Q: The target is a Roadblock/LAMTOR2 domain-containing protein from Panagrolaimidae: MGVGIHQALRRILHMNQDIHSILITDKDGVPVVTAGEAVRNIATLTSSYATALDQSSKLNLGTPKFWTFTYDAQQMVVFARPPFVVYIMAAPKANNGALCSLLDSHLKPILDECESIHRQVVGEVSV

The starting antibody Fv, numbered sequentially along each chain, is: VH: QITLKESGPTLVKPTQTLTLTCTFSGFSLSRAVVEVSWIRQPPGKALEWLASIFGFGLKLYNPSLKSRLTVTKDTSKNQVVLTMTNMDPVDTATYYCARAGDYGFDYWGQGTLVTVSS VL: DIQMTQSPSSLSTSVGDRVTITCRASQDIGDLLAWYQQKPGKAPKLLIYDADKLQSGVASRFSGSGSGTDFTFTISSLQPEDVATYFCQQNYGTSLTFGQGTKLEIK

In silico complex, binder last:
């Protein structure tokens, strides 16, 4: 029942030339679906995010909306939509606000579909 | 069993607006990620993608034809509708609707020939 | 738009021969390339997806290869039922485009 998720994600990714790749993982950092350029060192990326999230929770700032990381060669936007985590890799000069707005409005339906399939595959029911 | 079928006029006059309906079964646009597309083929020529619509409402159009195209859906009726304005004899073609999977267009309708002639 | 240039435009060969058709993209599309077969009066049929993956129910004599801009479609041993027009299609961009086709005939 996952027919169409990969294609839909790819079509959304290519709507913005500055987006290099999109990675969606489960809560444990296991890849669920990807589109675009291959993401290197996924395990390191996901464990780094998990550590940062754990440490930041000690600041008592509430639930984070998203995180933006700016590097020389790219920028990355990360946000959690339980049970998933979304990583968006984009060009360093990409308009970050536009990325969040565009992808949030288009990605939510994709994530809802992933959740339906994830429950069927792993036999977990979160309700 | 997945099927799609195109319906609409087979003859239109130049300048008229063409409206085609794709009626399908075996799948639903209630699934956000499902994509239905319109593709045409002039006699003896290459396929040309026209428009796509997703279950969640995203619409995509061929840039060279965008000003003339509108695609809509009716999820409860399992229908997608293409409207193309200002028809010209060069628009004479077989018009297909097709479902996109992760792997390309895996199910196609039989097509409908639309002739644009005075 | 990403232009897809296909060659040859037509090909006539014998049953049992190896058939090779090429497709070139105007930009890097990774492996996001499909091949279709179309018989007269019929809708296209998907044969190969993601450049080299065989669609379910498609005979193993069909294959594809390539990545980036240059792609090849092969029929290892031509059968009479393979007479058709073959198209490539890029599945990379938001604007989907097809090659102009290769008409395959038997001598």
């Amino acid at each position: 029942m996952g027919v169409g998720i990969h294609q839909a994600l790819r079509r959304i990714l290519h709507m913005n030339q500055d987006i290099h790749s999109i990675l969606i993982t489960d809560k444990d950092g296991v890849p669920v679906v990807t589109a675009g350029e291959a993401v290197r060192n996924i395990a390191t990326l996901t464990s780094s995010y998990a550590t940062a999230l754990d440490q930041s929770s000690k600041l008592n700032l509430g639930t984070p909306k998203f995180w933006t990381f700016t590097y020389d060669a790219q920028q990355m936007v990360v946000f959690a939509r339980p049970p998933f985590v979304v990583y968006i890799m984009a060009a360093p000069k990409a308009n970050n606000g536009a990325l969040c707005s565009l992808l949030d409005s288009h990605l939510k339906p994709i994530l809802d579909e992933c959740e339906s399939i994830h429950r069927q595959v792993v036999g977990e029911v979160s309700v | 069993q997945i099927t799609l079928k195109e319906s609409g006029p087979t003859l239109v006059k130049p300048t008229q607006t063409l409206t085609l309906t794709c009626t399908f079964s075996g799948f639903s646009l209630s699934r956000a990620v499902v994509e239905v597309s319109w593709i045409r083929q002039p006699p003896g020529k290459a396929l040309e993608w026209l428009a796509s619509i997703f279950g969640f409402g995203l619409k995509l159009y061929n840039p060279s034809l965008k000003s003339r195209l509108t695609v809509t859906k009716d999820t409860s009726k399992n229908q997608v509708v293409l409207t193309m304005t200002n028809m010209d004899p060069v628009d004479t073609a077989t018009y297909y609707c097709a479902r996109a999977g992760d792997y390309g267009f895996d199910y196609w309708g039989q097509g409908t020939l639309v002739t644009v002639s005075s | 738009d990403i232009q897809m240039t296909q060659s040859p435009s037509s090909l006539s060969t014998s049953v049992g021969d190896r058939v090779t058709i090429t497709c070139r993209a105007s930009q890097d599309i990774g492996d996001l390339l499909a091949w279709y077969q179309q018989k007269p009066g019929k809708a296209p049929k998907l044969l190969i997806y993601d450049a080299d993956k065989l669609q379910s129910g498609v005979a193993s004599r069909f294959s594809g290869s390539g990545s980036g801009t240059d792609f090849t479609f092969t029929i290892s041993s031509l059968q009479p039922e393979d007479v058709a027009t073959y198209f490539c299609q890029q599945n990379y961009g938001t604007s989907l485009t097809f090659g102009q086709g290769t008409k395959l005939e038997i001598k």

A: All structures and outcomes here come from computational predictions of the interface, not from measurements.

Q: On the binder's heavy chain, H:F56 rests against target P109, and H:L58 against target M15 and H106. Does H:F56R with H:L58H help or harm binding?

A: It harms predicted binding greatly, and no reliable pose emerges. Polar replacements probably suit this largely nonpolar patch poorly.

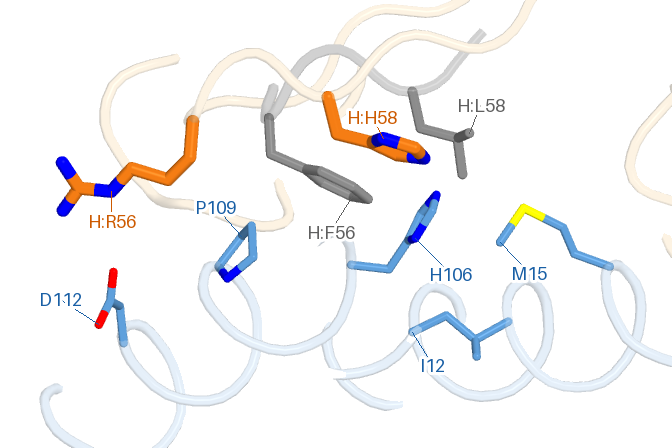
H:F56R and H:L58H near target M15, H106 and P109, with old side chains gray, new ones orange and target residues blue. These views use one predicted model apiece and draw its polar contacts as dashes; only those that persist from model to model count as bonds in the text.

Q: H:D102 hydrogen-bonds to the target backbone from G4 to Q7, and the light chain's L:N91 to Q7. Is H:D102A with L:N91D an upgrade?

A: No, a steep predicted downgrade, with no dependable pose. Aspartate suits the exposed backbone amides at a helix's start, so its removal may matter, though neither substitution is isolated.

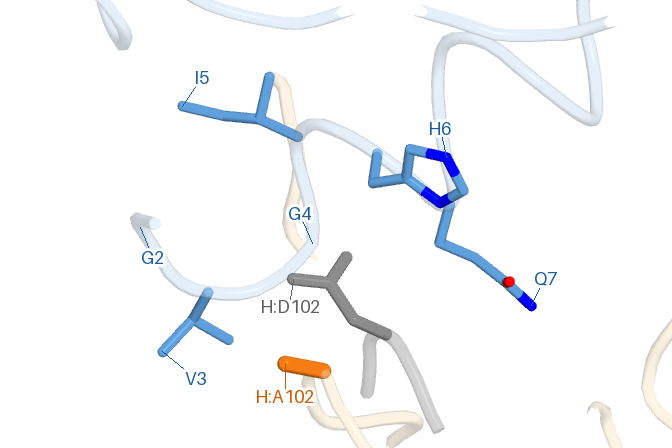
H:D102A beside target G4, I5, H6 and Q7.

Q: H:F56 touches target P109, and L:L96 touches target R11. Is binding diminished in the H:F56T, L:L96D mutant?

A: Yes, sharply diminished in the model, which cannot place the binder with confidence. Losing hydrophobic bulk is a plausible cause.

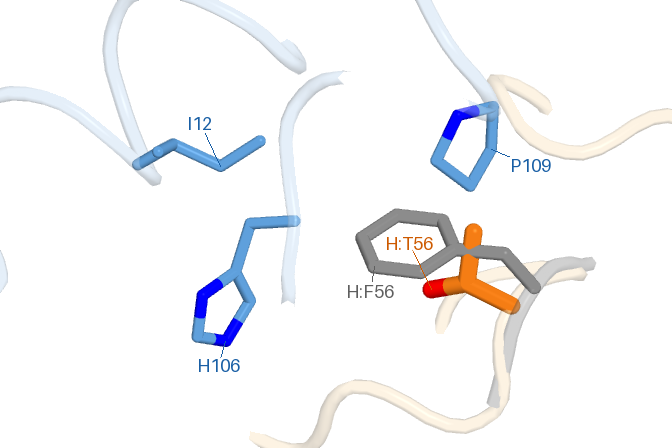
H:F56T near target I12, H106 and P109.

Q: H:E35 forms a salt bridge with target R11, while H:F54 lies against target A8 and R11. Say we introduce H:E35D and H:F54M. Gain, loss or no real change?

A: A large predicted loss, leaving the pose uncertain. The shorter acid may fail to reach R11, but methionine could also contribute.

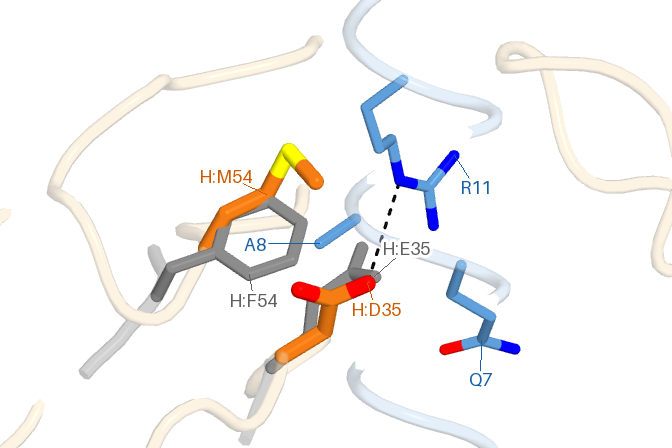
H:F54M and H:E35D near target Q7, A8 and R11.

Q: H:V33 nestles among target G4, I5, A8, I110 and E113. H:E35 and H:L60 meet target R11, and H:G101 grazes V3 and Q7. Does combining H:V33A, H:E35Q, H:L60D and H:G101Y enhance binding?

A: No, it greatly reduces expected binding. Without a trustworthy pose, lost packing, altered charge and crowding all remain possible explanations.

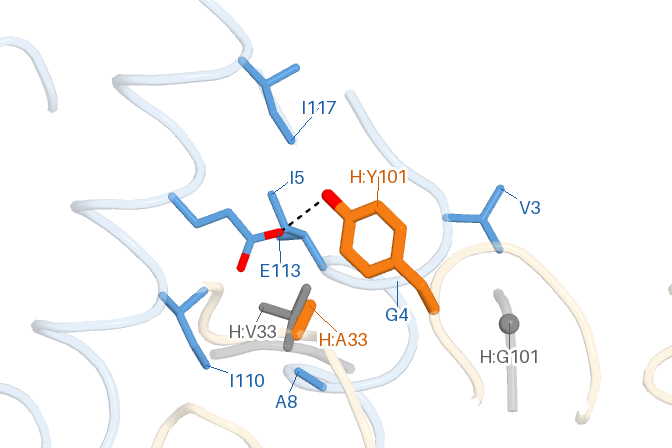
H:V33A and H:G101Y near target V3, G4, I5 and E113.

Q: H:F54 contacts target A8 and R11, and L:L32 contacts target R10. What is your best estimate for H:F54T with L:L32Y?

A: It strengthens binding, by this estimate, and replaces the starting design as the reference on which mutants are built. H:T54 still meets R11, L:Y32 still meets R10, and H:E35 gains a hydrogen bond to target Q7. Some packing against target I5, H14 and P109 disappears. The smaller threonine may let its neighbours resettle, but the credit belongs to the pair.

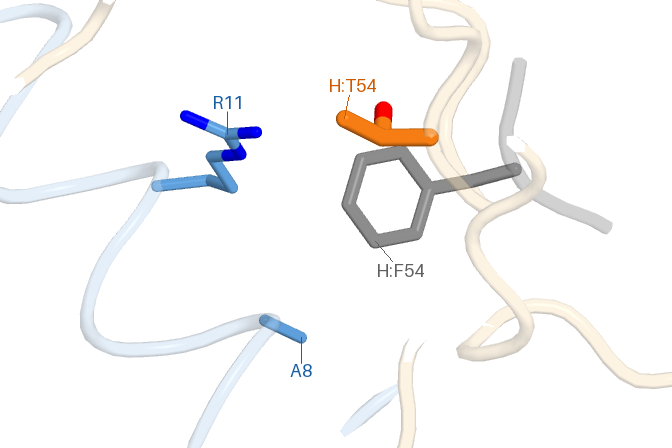
H:F54T beside target A8 and R11.

Q: Now L:N91 contacts target R10, L:T94 makes a backbone hydrogen bond to R11, and L:G93 skims R11 and H14. H:V34 has no stable target contact. Do H:V34L, L:N91D, L:G93T and L:T94N together help or harm?

A: They help predicted binding, and this becomes the reference. In CDR-L3, L:D91 forms salt bridges with target R10 and R11 and hydrogen bonds with Q7 and H14. L:N94 bonds to R11 and leans on H14, while H:L34 and L:T93 add no contacts. Elsewhere L:D50 pairs with R10, though H:R31 loses its salt bridge to target E113. Better charge matching around the arginines likely contributes, which also points to H:D102A as the earlier problem alongside L:N91D.

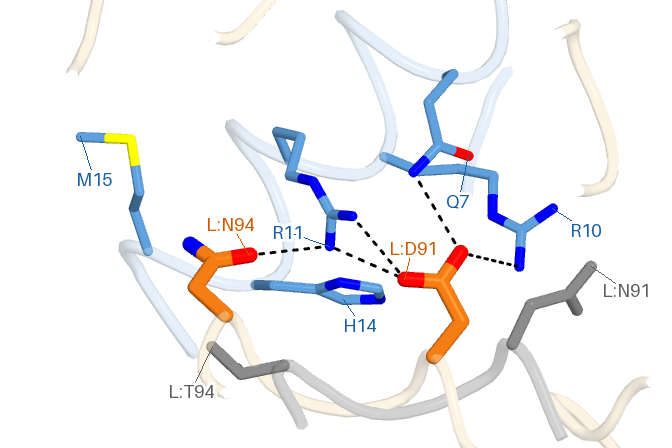
L:N91D and L:T94N near target Q7, R10, R11 and H14.

Q: In CDR-H3, H:R99 brushes target V3, and H:D102 bonds to the backbone of target G4, I5 and H6. Is H:R99L with H:D102S an upgrade?

A: No, a major computed downgrade, with no settled pose. Losing the acid at the helix's start is again suspect, although H:R99 might support the loop's shape.

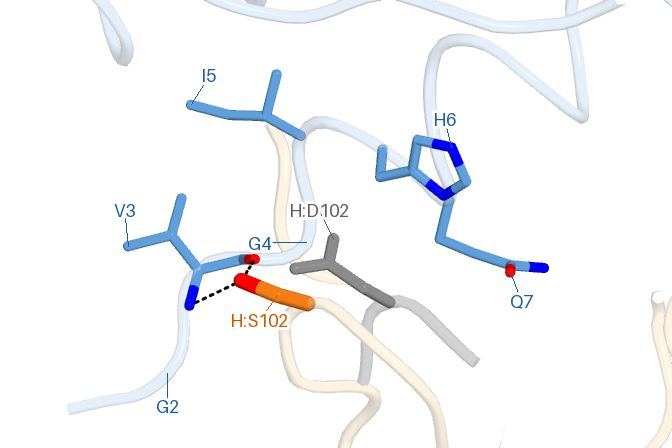
H:D102S beside target G4, I5 and H6.

Q: H:F56 now spans target A8, R11, I12, M15, H106 and P109. H:D102 caps the target helix, H:Y103 grazes its H6 and R10, and L:Y32 lies against R10. Is binding diminished by H:F56L, H:D102L, H:Y103H and L:Y32W?

A: Yes, predicted binding is severely diminished, and the pose is unresolved. Removing both a well-packed ring and the capping acid could explain it.

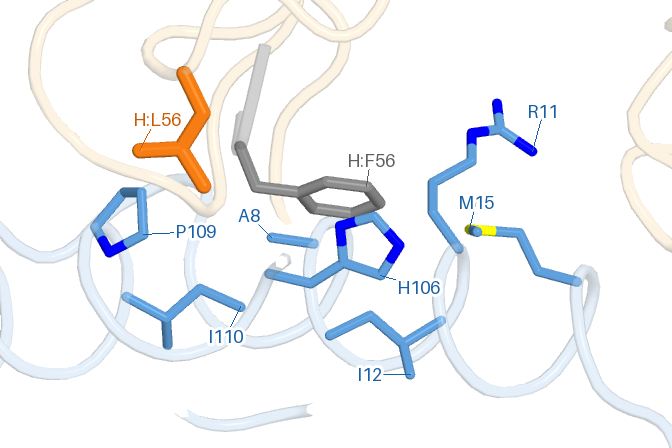
H:F56L laid onto the reference's pose, near target A8, I12, H106 and P109.

Q: H:V33 touches target G4, I5 and E113, H:T54 touches R11, and H:G101 skims V3 and Q7. L:D91 pairs with target R10 and R11. With H:V33G, H:T54D, H:G101S and L:D91N, is there a gain, a loss or no real change?

A: A predicted loss, with a shifted pose. H:G33 and H:S101 make backbone hydrogen bonds to target V3 and Q7 respectively, and H:D54 scarcely reaches A8. L:N91 offers hydrogen bonds but no salt bridges. These bonds apparently cannot replace the lost packing and charge pairing.

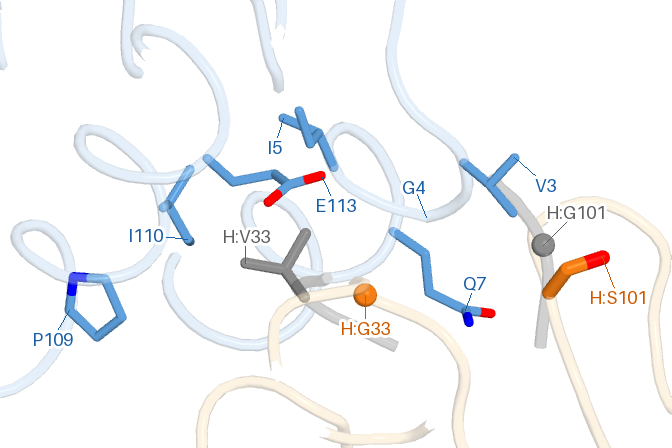
H:V33G and H:G101S near target V3, G4, Q7 and E113.

Q: H:V33 sits against target G4, I5 and E113, and L:D50 pairs with R10. L:N94 contacts target R11 and H14, while L:L96 only brushes R11. Does the H:V33R, L:D50W, L:N94Y, L:L96E mutant enhance binding?

A: No, modelled binding falls steeply, with no convincing pose. The bulkier side chains may crowd the interface while removing polar partners for the target's arginines.

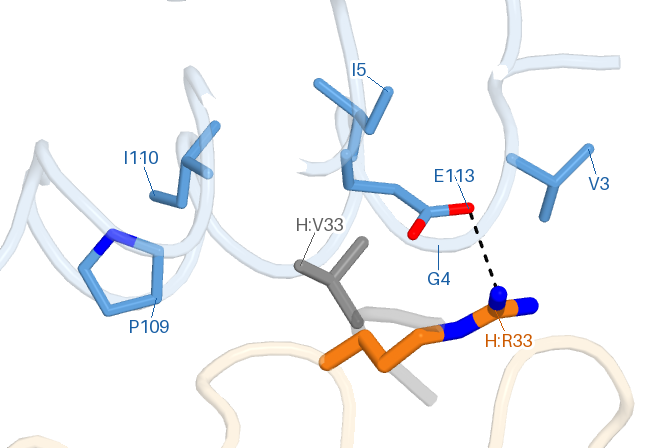
H:V33R near target G4, I5, I110 and E113.

Q: H:G101 lightly touches target V3 and Q7, and L:Y92 makes a backbone hydrogen bond to target H14. Would you estimate that H:G101V with L:Y92E strengthens, weakens or preserves binding?

A: It is predicted to strengthen binding and becomes the reference. L:E92 keeps that bond and adds a backbone hydrogen bond and a salt bridge to target R10, while H:V101 stays peripheral. H:R31 regains target E113, and H:A32 settles against P109 and I110, though some packing on R11 and M15 goes. Extra negative charge near R10 may help, as may the closer CDR-H1 fit.

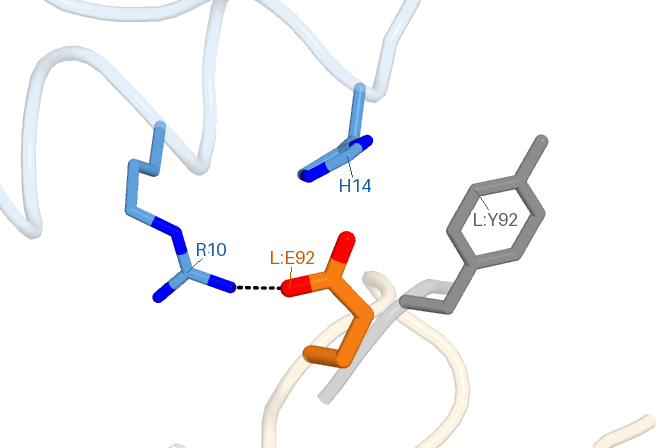
L:Y92E beside target R10 and H14.

Q: H:E35 has its salt bridge to target R11, and H:D102 now just rests against target G4. Does H:E35Q with H:D102Q help or harm?

A: It harms computed binding. H:Q35 hydrogen-bonds to R11, and H:Q102 touches target V3 and makes a backbone bond to Q7. Binding is expected to fall despite new hydrogen bonds elsewhere, suggesting that one or both charges matter.

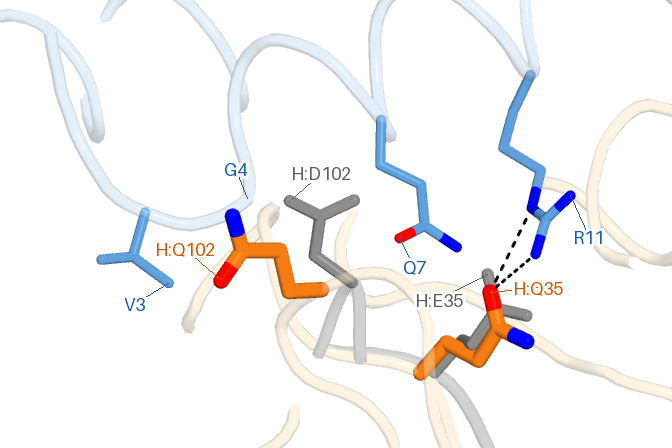
H:D102Q and H:E35Q near target V3, G4, Q7 and R11.

Q: H:Y103 grazes target V3, and L:E92 engages target R10 and H14. Is H:Y103S with L:E92D an upgrade?

A: Yes, a predicted upgrade, making it the reference. H:S103 only skims target Q7. L:D92 retains the backbone bonds but loses the salt bridge, and H:D102 no longer rests against target G4. The contacts do not explain this gain.

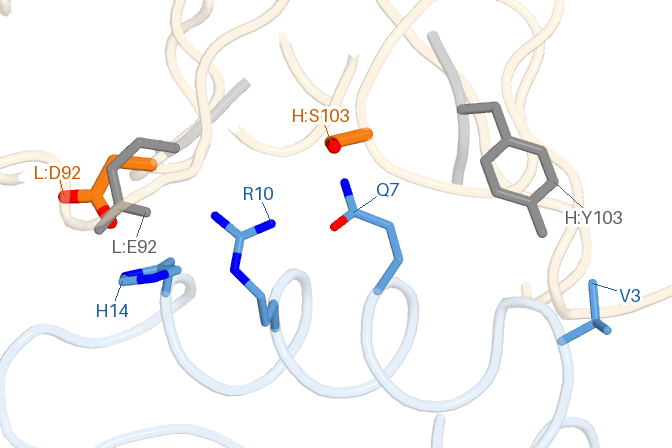
L:E92D and H:Y103S near target V3, Q7, R10 and H14.

Q: Which design is best overall?

A: This last reference, predicted to bind far better than the start. It carries H:V34L, H:F54T, H:G101V, H:Y103S, L:L32Y, L:N91D, L:Y92D, L:G93T and L:T94N.

Its sequence is: VH: QITLKESGPTLVKPTQTLTLTCTFSGFSLSRAVLEVSWIRQPPGKALEWLASITGFGLKLYNPSLKSRLTVTKDTSKNQVVLTMTNMDPVDTATYYCARAVDSGFDYWGQGTLVTVSS VL: DIQMTQSPSSLSTSVGDRVTITCRASQDIGDYLAWYQQKPGKAPKLLIYDADKLQSGVASRFSGSGSGTDFTFTISSLQPEDVATYFCQQDDTNSLTFGQGTKLEIK

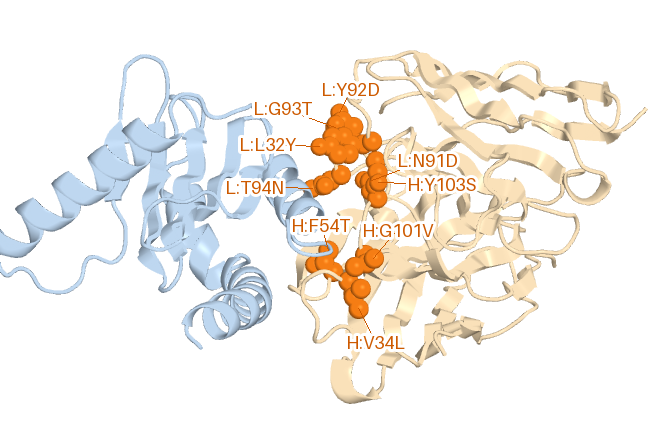
The final complex, with the target pale blue, the binder pale orange and side chains that differ from the start as orange spheres.

Q: What does this target want from a binder?

A: The predictions favor acidic and polar partners along the target helix bearing Q7, R10, R11 and H14. H:E35 and L:D91 pair with R11, supported by L:D92, L:N94 and L:Y32. They also favor nonpolar packing beside it: aromatic H:F56 against target A8, I12, H106, P109 and I110, compact H:A32 and H:V33 near P109 and I5 respectively, and H:L58 and H:L60 along R11. Basic H:R31 complements target E113.

They disfavor shortening or neutralizing H:E35, resizing H:V33, replacing H:F56 or putting an acid at L:L96. Every mutant lacking H:D102 also fares worse, although that residue makes no steady contact in the final model. Because the substitutions all come in groups, each single-position preference remains an inference.